# Side-chain substitutions in a minibinder against tRNA(adenine(34)) deaminase

The target is tRNA(adenine(34)) deaminase from Alphaproteobacteria, an enzyme that converts the wobble adenosine of tRNA to inosine.

Target sequence, possibly a single domain: MQLSQITKVALSEAKKAAKKREVPVGAVVFNENDIISKAHNIIFLNNNPLGHAEILALQKAAKKLKTNNLISYNLYVTLEPCIICSYVISKFKIGNLYFGAYDIKNGSVQNGARVFLNSKNIYKPEVYGGIGEKKSQDLLKVFFKDLRKKS

The site centres on a target strand running from Glu126 to Gly129, with Tyr98 alongside. Target Phe116, Leu117 and Lys124 form a patch near one end, while Tyr102, Ile131 and Glu133 lie near the other.

The starting binder, 94 residues long: QEDYFTVTKRLQWQQPTPEGREIVNGMGIGARKFIKKRYGVSPYNERDRKFLAELFEQITKNYTLEELKRILALSPEDFEREMERIVRRFPPKR

The predicted pose of the binder on its target:
Amino acid sequence: MQLSQITKVALSEAKKAAKKREVPVGAVVFNENDIISKAHNIIFLNNNPLGHAEILALQKAAKKLKTNNLISYNLYVTLEPCIICSYVISKFKIGNLYFGAYDIKNGSVQNGARVFLNSKNIYKPEVYGGIGEKKSQDLLKVFFKDLRKKS
Amino acid sequence: QEDYFTVTKRLQWQQPTPEGREIVNGMGIGARKFIKKRYGVSPYNERDRKFLAELFEQITKNYTLEELKRILALSPEDFEREMERIVRRFPPKR
Repeated sequence: MQLSQITKVALSEAKKAAKKREVPVGAVVFNENDIISKAHNIIFLNNNPLGHAEILALQKAAKKLKTNNLISYNLYVTLEPCIICSYVISKFKIGNLYFGAYDIKNGSVQNGARVFLNSKNIYKPEVYGGIGEKKSQDLLKVFFKDLRKKS
Repeated sequence: QEDYFTVTKRLQWQQPTPEGREIVNGMGIGARKFIKKRYGVSPYNERDRKFLAELFEQITKNYTLEELKRILALSPEDFEREMERIVRRFPPKR
């Protein structure tokens, strides 16, 4: 699977979140041949602070594959994972982590805590940020601009 | 002195266009995957971070965006050959 195709699918998921008034974050679990799962944020709809796109996508993939070891799989998420999601990604042993927009405030992969660089005794994916960055950023900017107008 | 993640982010952001940032980022991804495959280098090892940072900085300094775009379009075999040439040009100091 090409990353350009994966980013399009993840952005489509993010747009679904925006339509539900959720922060527009989308995530896709995939390998060379297939998309295994996709998800978007559903935090406010379900009153679930763990309803992050990447957590939901990982849970769906693990259930479908009947394993919590995703070493042969990749995760793309439209926004840099926070500290909680970074540790969850480690627990699923994702081989490669790709993300779109950087998150200066809450991101914890290449910003903030920098979980994979600084933590000991955890599984660490290969990490690649900035994949489809502008489209992911623009979607977030529009969403928060619209939210301020309605509030 | 800067770690690999900081250097790659800085070099991406020095590009004035989104297209340029994608090319530089794509080259960084390809180079890192090649170096890991051939030499076992990891950004989680301090000496390897220094090598990766220096290599990527040399790549962005010595190659134009058009050259990097051409390299990224190569077949996997030709990309690996080109990466071998680049690493020989800017060898690790380890």

Everything said here about structures and binding outcomes comes from computed predictions, with nothing measured. Each round makes substitutions in the incumbent, meaning the best binder so far, and is judged against it.

## Round 1: p.Trp13Arg

Binder Trp13, in helix 1, only grazes target Glu133. With arginine there, the design is far superior by the score and becomes the incumbent.

Arg13 forms a salt bridge with that glutamate. Pairing the charges apparently outweighs the contacts lost elsewhere, from binder Lys9, Pro18 and Ile29 to target Asn111, Lys134 and Ile131, respectively.

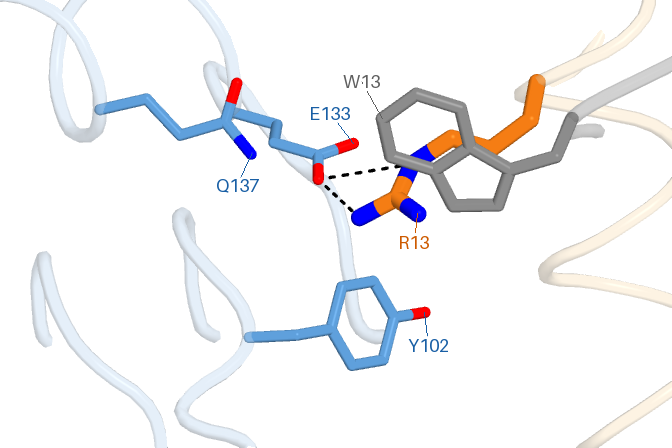
Close-up of p.Trp13Arg, with the old side chain gray, the new one orange, and target Tyr102, Glu133 and Gln137 blue. Here and below, any dashes link polar atoms that lie close in one sampled model; the description keeps to bonds found in a majority of the models.

## Round 2: p.Gln12Tyr and p.Asn25Leu

Binder Gln12, in helix 1, hydrogen-bonds to target Tyr102 and the Gly129 backbone. Binder Asn25, in helix 2, bonds to the backbone of target Gly130 and rests against Ile131.

This pair is far inferior by the score. The binder cannot be placed reliably, so there are no new contacts to read. Replacing two amides that hold the target backbone may be too costly, though neither substitution is tested alone.

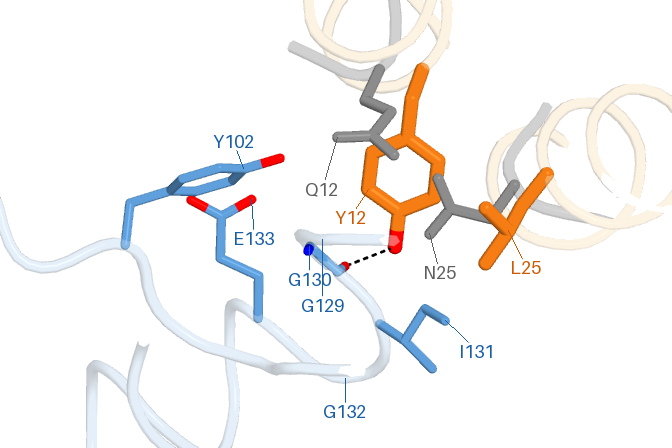
The substitutions p.Gln12Tyr and p.Asn25Leu beside target Tyr102 and Gly129 through Glu133.

## Round 3: p.Asp3Glu, p.Phe5Tyr, p.Lys9Leu and p.Arg13Asn

In the binder's opening loop and helix 1, Asp3 and Arg13 form salt bridges with target Arg114 and Glu133. Binder Phe5 and Lys9 lie against target Gln110 and Tyr102.

By the score, the variant is far inferior, and its binding geometry is uncertain. Losing the Arg13 charge is a plausible contributor, but the four effects cannot be separated.

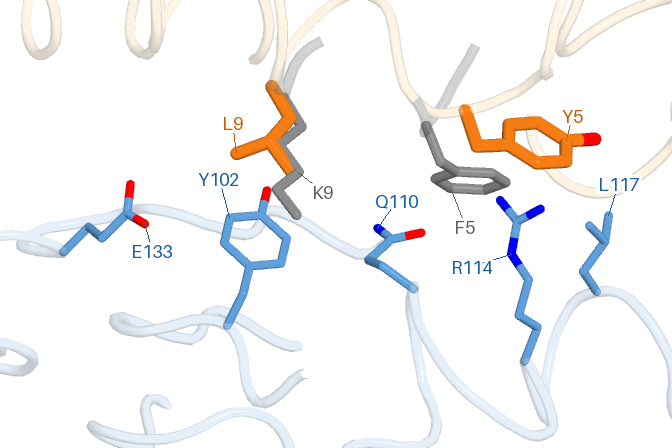
The substitutions p.Phe5Tyr and p.Lys9Leu, overlaid on the incumbent's pose, near target Tyr102, Gln110, Arg114 and Leu117.

## Round 4: p.Gly28Glu and p.Pro43Ile

Binder Gly28, in helix 2, has no consistent partner, and Pro43, in a binder loop, brushes target Leu117 and Glu126. The result is far superior by the score, and both substitutions carry forward.

Glu28 now lies against target Tyr128, while Ile43 just reaches target Leu117 and Val127. Binder Arg32 also picks up a hydrogen bond to the Val127 backbone. Replacing glycine may steady the helix as well as add contact surface, although the loop substitution could matter too.

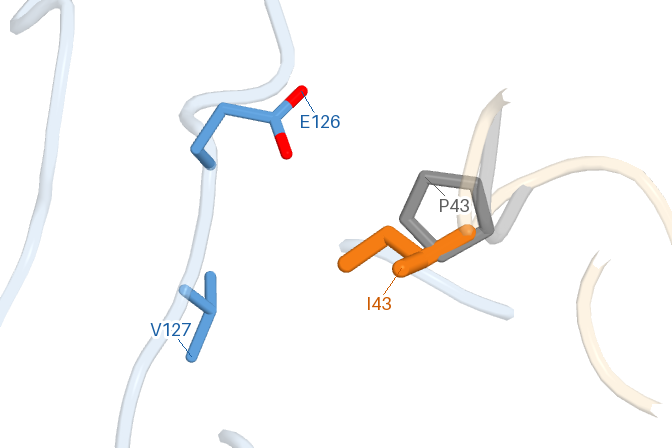
The substitution p.Pro43Ile with target Glu126 and Val127.

## Round 5: p.Tyr44Phe

Binder loop residue Tyr44 nestles against target Phe116, Leu117 and Lys124 and hydrogen-bonds to the Pro125 backbone. Phenylalanine is inferior by the score, so tyrosine stays.

The new ring touches all four residues but makes no hydrogen bond. Since only the hydroxyl is removed, that bond is the likely difference.

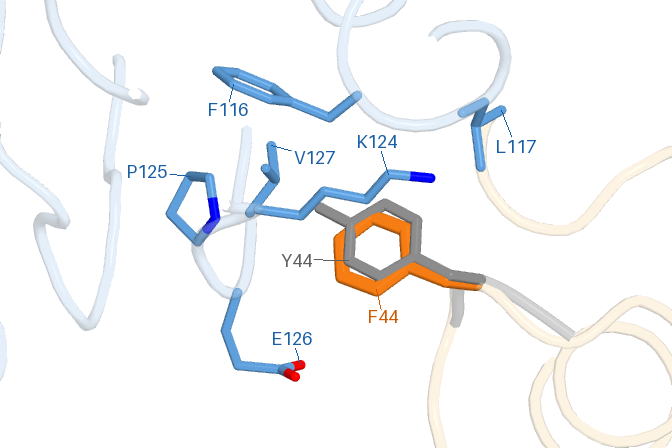
The substitution p.Tyr44Phe among target Phe116, Leu117, Lys124 and Pro125.

## Round 6: p.Thr6Glu, p.Thr8Met, p.Pro18Glu and p.Thr60Leu

Binder Thr6, in helix 1, skims target Arg114. Binder Thr8, Pro18 and Thr60, in helices 1, 2 and 3, have no lasting contact with the target. Superior by the score, this combination takes over as incumbent.

Glu6 makes marginal contact with target Arg114, as does Glu18 with target Gly132 and Lys134. Met8 and Leu60 stay off the interface, and binder Asn25 loses its backbone hydrogen bond. These contacts do not explain the gain, though acids near basic target residues might help at a distance.

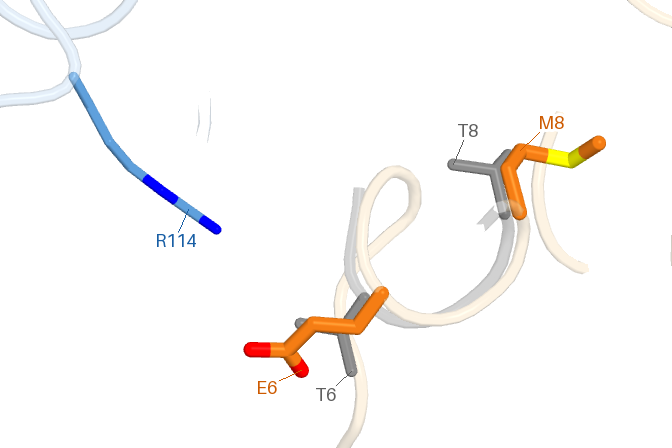
The substitutions p.Thr6Glu and p.Thr8Met, shown with target Arg114.

## Round 7: p.Gln12Asn

Binder Gln12 hydrogen-bonds to the backbone of target Gly129. Asparagine, one methylene shorter, is about level by the score, and the incumbent stands.

Asn12 loses the bond and only grazes target Gly130 and Glu133. That suggests the bond is dispensable here, and that its loss alone is an unlikely explanation for round 2.

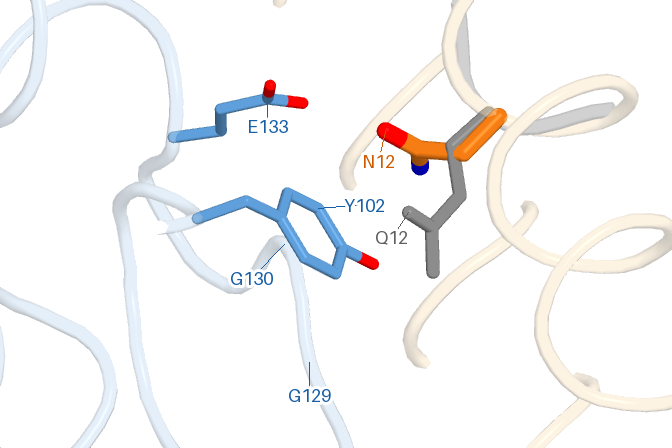
The substitution p.Gln12Asn near target Tyr102, Gly129, Gly130 and Glu133.

## Round 8: p.Gln12Asp and p.Ile29Tyr

Binder Gln12 again starts with its bond to target Gly129, while Ile29, in binder helix 2, sits against target Tyr98 and Tyr128. The double substitution proves inferior by the score.

Tyr29 keeps both aromatic partners, but Asp12 puts a negative charge close to target Glu133. Because the similarly sized asparagine is tolerated, repulsion is a reasonable suspect. The added bulk at position 29 may also contribute.

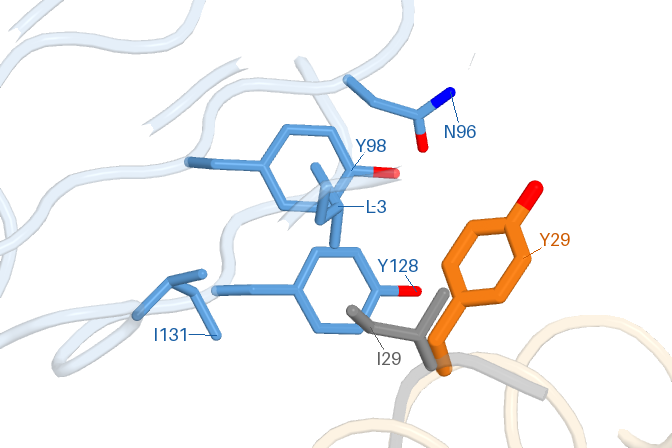
The substitution p.Ile29Tyr with target Leu3, Tyr98, Tyr128 and Ile131.

## Round 9: p.Ile29Val

This substitution trims one carbon from binder Ile29, where it meets target Tyr98 and Tyr128. The score is essentially unchanged, and isoleucine is retained.

Val29 reaches both rings, so a smaller branched aliphatic side chain seems sufficient.

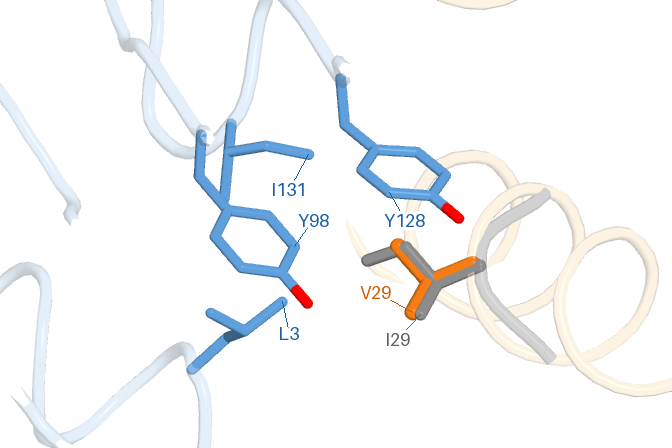
The substitution p.Ile29Val beside target Leu3, Tyr98, Tyr128 and Ile131.

## Round 10: p.Lys9Ser and p.Glu28Asp

Binder Lys9 leans on target Tyr102, and binder Glu28 on target Tyr128. Shortening both gives a design that is inferior by the score.

Each keeps its partner, and binder Asn25 even regains its bond to the target Gly130 backbone, so the contacts offer no clear cause. Serine and aspartate are poorer helix formers than the residues they replace, and may also cover less of each ring.

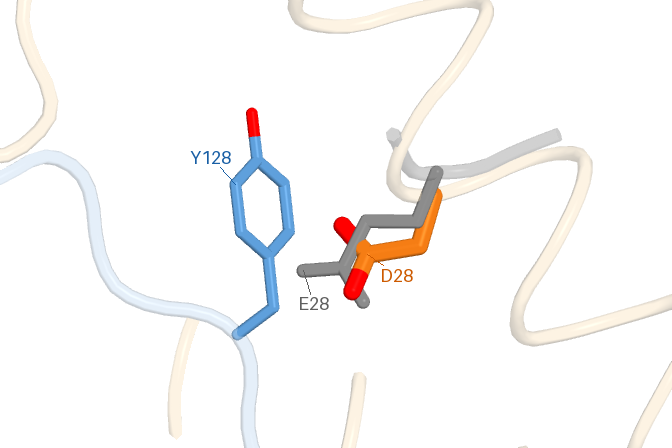
The substitution p.Glu28Asp next to target Tyr128.

## Round 11: p.Val7Ala, p.Asn25Ala, p.Glu28Gln and p.Lys93Glu

Binder Asn25 and Glu28 contact target Ile131 and Tyr128, respectively. Val7 in helix 1 and Lys93 in the binder's tail have no regular partners. The variant roughly ties the incumbent by the score and is not adopted.

Ala25 and Gln28 keep only faint contact, Ala7 and Glu93 remain uninvolved, and binder Lys33 gains a hydrogen bond to target Tyr98. Neither the amide at position 25 nor the charge at 28 looks essential, although gains and losses could be cancelling.

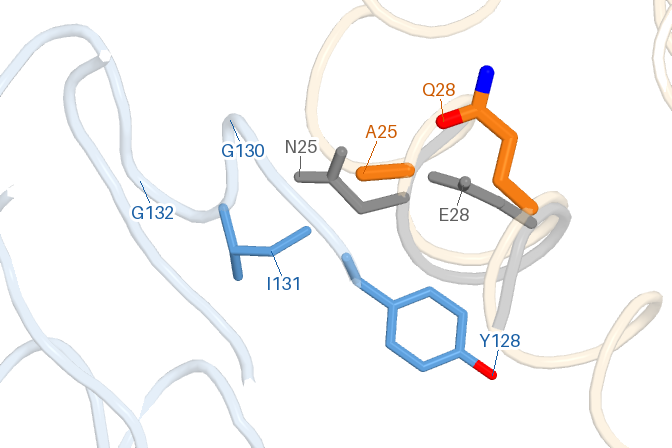
The substitutions p.Asn25Ala and p.Glu28Gln with target Tyr128, Gly130, Ile131 and Gly132.

## Round 12: p.Glu18Val, p.Arg32Trp, p.Lys33Met and p.Tyr44His

Binder Arg32, in helix 2, holds the target strand through a salt bridge to Glu126, a hydrogen bond to the Val127 backbone and contact with Tyr128. Binder Tyr44 occupies its patch by target Phe116. Of the other binder residues, Glu18 brushes target Gly132 and Lys134, and Lys33 has no stable partner.

The outcome is far inferior by the score. Trp32 still meets target Tyr128 and hydrogen-bonds to Glu126, but loses the salt bridge and backbone bond. His44 keeps target Lys124 and the Pro125 bond while giving up Phe116 and Leu117. Val18 and Met33 make no sustained contact, so positions 32 and 44 are the likeliest causes.

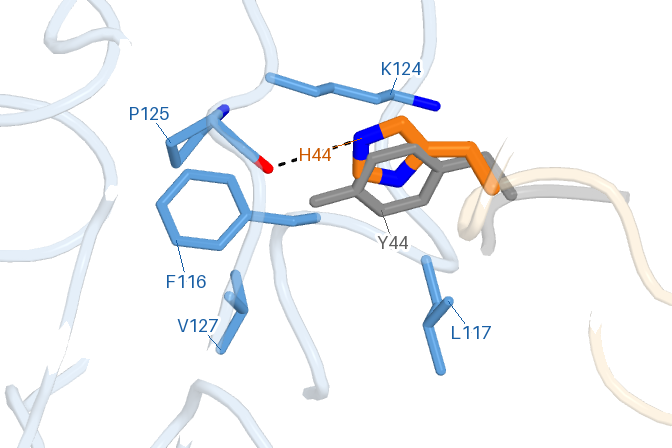
The substitution p.Tyr44His among target Phe116, Leu117, Lys124 and Pro125.

## Round 13: p.Gln12Lys and p.Arg13Tyr

Binder Gln12 bonds to the target Gly129 backbone, and its neighbour Arg13 pairs with target Glu133. By the score there is little to choose between variant and incumbent, so the incumbent remains.

Lys12 preserves the backbone bond, and Tyr13 both lies against Glu133 and hydrogen-bonds to it. Binder Glu18 settles against target Lys134, while binder Glu22 and Asn25 gain bonds to the backbone of target Gly132 and Gly130. The salt bridge appears replaceable when other interactions make up for it.

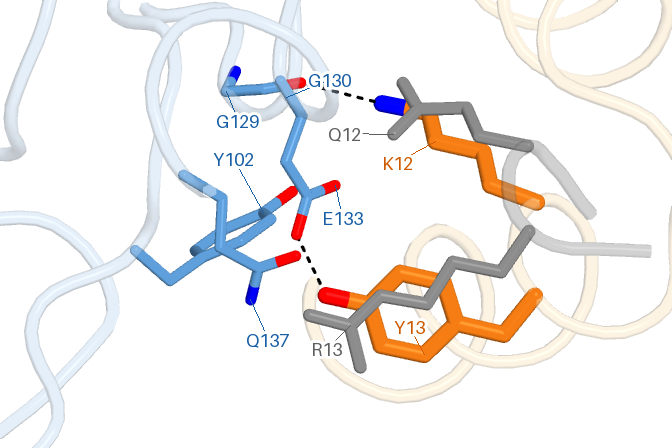
The substitutions p.Gln12Lys and p.Arg13Tyr near target Tyr102, Gly129 and Glu133.

## Round 14: p.Ile29Lys and p.Tyr44Val

Binder Ile29 rests on target Tyr98 and Tyr128, and binder Tyr44 engages target Phe116, Leu117, Lys124 and Pro125. Replacing both leaves the design far inferior by the score.

Lys29 touches target Leu3 and Tyr98 but leaves Tyr128, and Val44 retains only target Lys124. New contacts from binder Lys33, Ser42 and Ile43 to target Glu32, Glu126 and Val127 do not compensate. Removing both ring and hydroxyl at position 44 probably hurts, as may a charge at position 29.

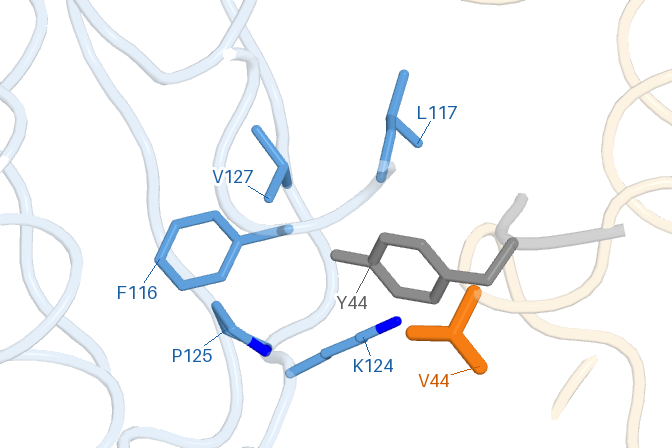
The substitution p.Tyr44Val with target Phe116, Leu117, Lys124 and Pro125.

## Round 15: p.Lys9Leu and p.Ile29Phe

Binder Lys9 lies along target Tyr102, and binder Ile29 against target Tyr98 and Tyr128. This variant comes out inferior by the score.

Leu9 keeps its partner, and Phe29 adds target Leu3 and Ile131 to the two tyrosines, so lost contacts are not the explanation. Both variants with a ring at position 29 fall behind, hinting at an awkward fit, but each carries a second substitution.

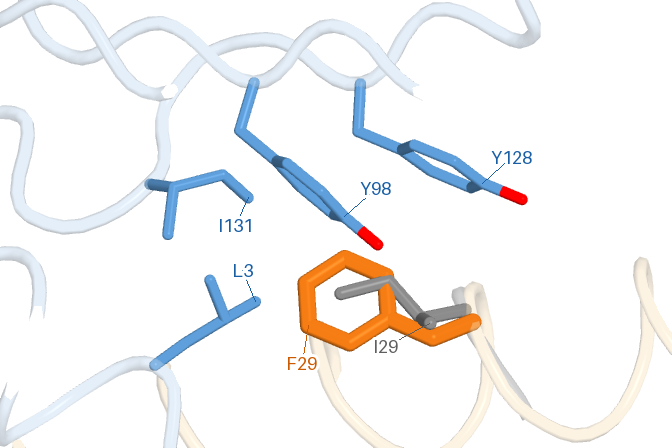
The substitution p.Ile29Phe beside target Leu3, Tyr98, Tyr128 and Ile131.

## Round 16: p.Asp3Pro, p.Phe5Val, p.Arg32Asp and p.Arg49Gln

Binder Asp3 pairs with target Arg114, and binder Arg32 grips target Glu126 through Tyr128. Binder Phe5 touches target Gln110 and Leu117, sharing the latter with Arg49 of binder helix 3.

The design is far inferior by the score, and no trustworthy placement emerges. Two salt-bridging residues are gone, and Asp32 would face the like charge of target Glu126 in the old arrangement. That is a plausible cause, but no single substitution is isolated.

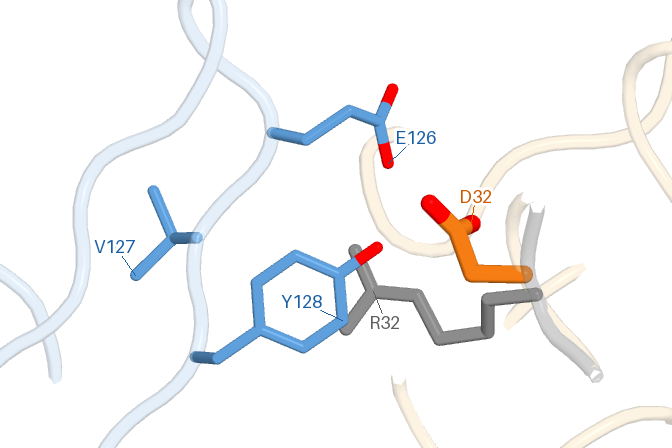
The substitution p.Arg32Asp, overlaid on the incumbent's pose, with target Glu126, Val127 and Tyr128.

## The best design overall

The round 6 design finishes as incumbent, far superior to the start by the score and with a confidently predicted interface. It carries p.Thr6Glu, p.Thr8Met, p.Trp13Arg, p.Pro18Glu, p.Gly28Glu, p.Pro43Ile and p.Thr60Leu.

Its sequence: QEDYFEVMKRLQRQQPTEEGREIVNGMEIGARKFIKKRYGVSIYNERDRKFLAELFEQILKNYTLEELKRILALSPEDFEREMERIVRRFPPKR

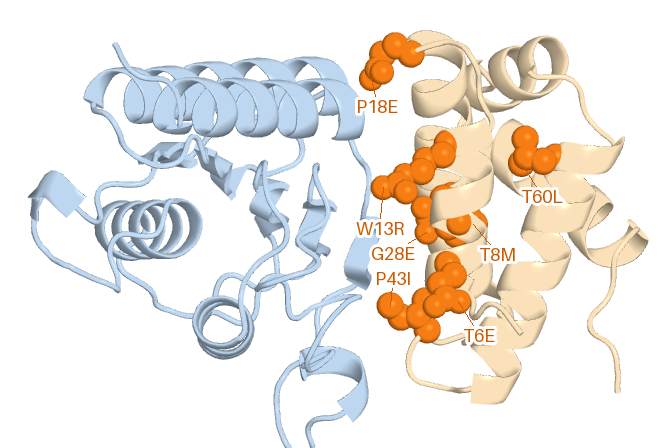
The whole complex, with the target pale blue, the binder pale orange, and side chains that differ from the start as orange spheres.

## What this target wants from a binder

The predictions most directly favor arginine at binder position 13, facing target Glu133, and tyrosine at 44, covering target Phe116 and Leu117 while bonding to the Pro125 backbone. Tyrosine also serves at 13 when accompanied by Lys12.

Along the target strand, they favor binder Arg32 and Lys36 opposite Glu126, with isoleucine or valine at 29 against target Tyr98 and Tyr128. Position 28 seems to suit a helix-friendly glutamate or glutamine. Binder Asp3 adds a salt bridge, and Phe5, Lys9, Asn25 and Arg49 supply packing. Apart from position 29, these preferences rest on modelled contacts or grouped substitutions.

Binder position 12 accepts glutamine, asparagine or, alongside Tyr13, lysine. The predictions argue against replacing Tyr44 and, more tentatively, against acids at 12 or 32, rings or charge at 29, and short side chains at 9 and 28.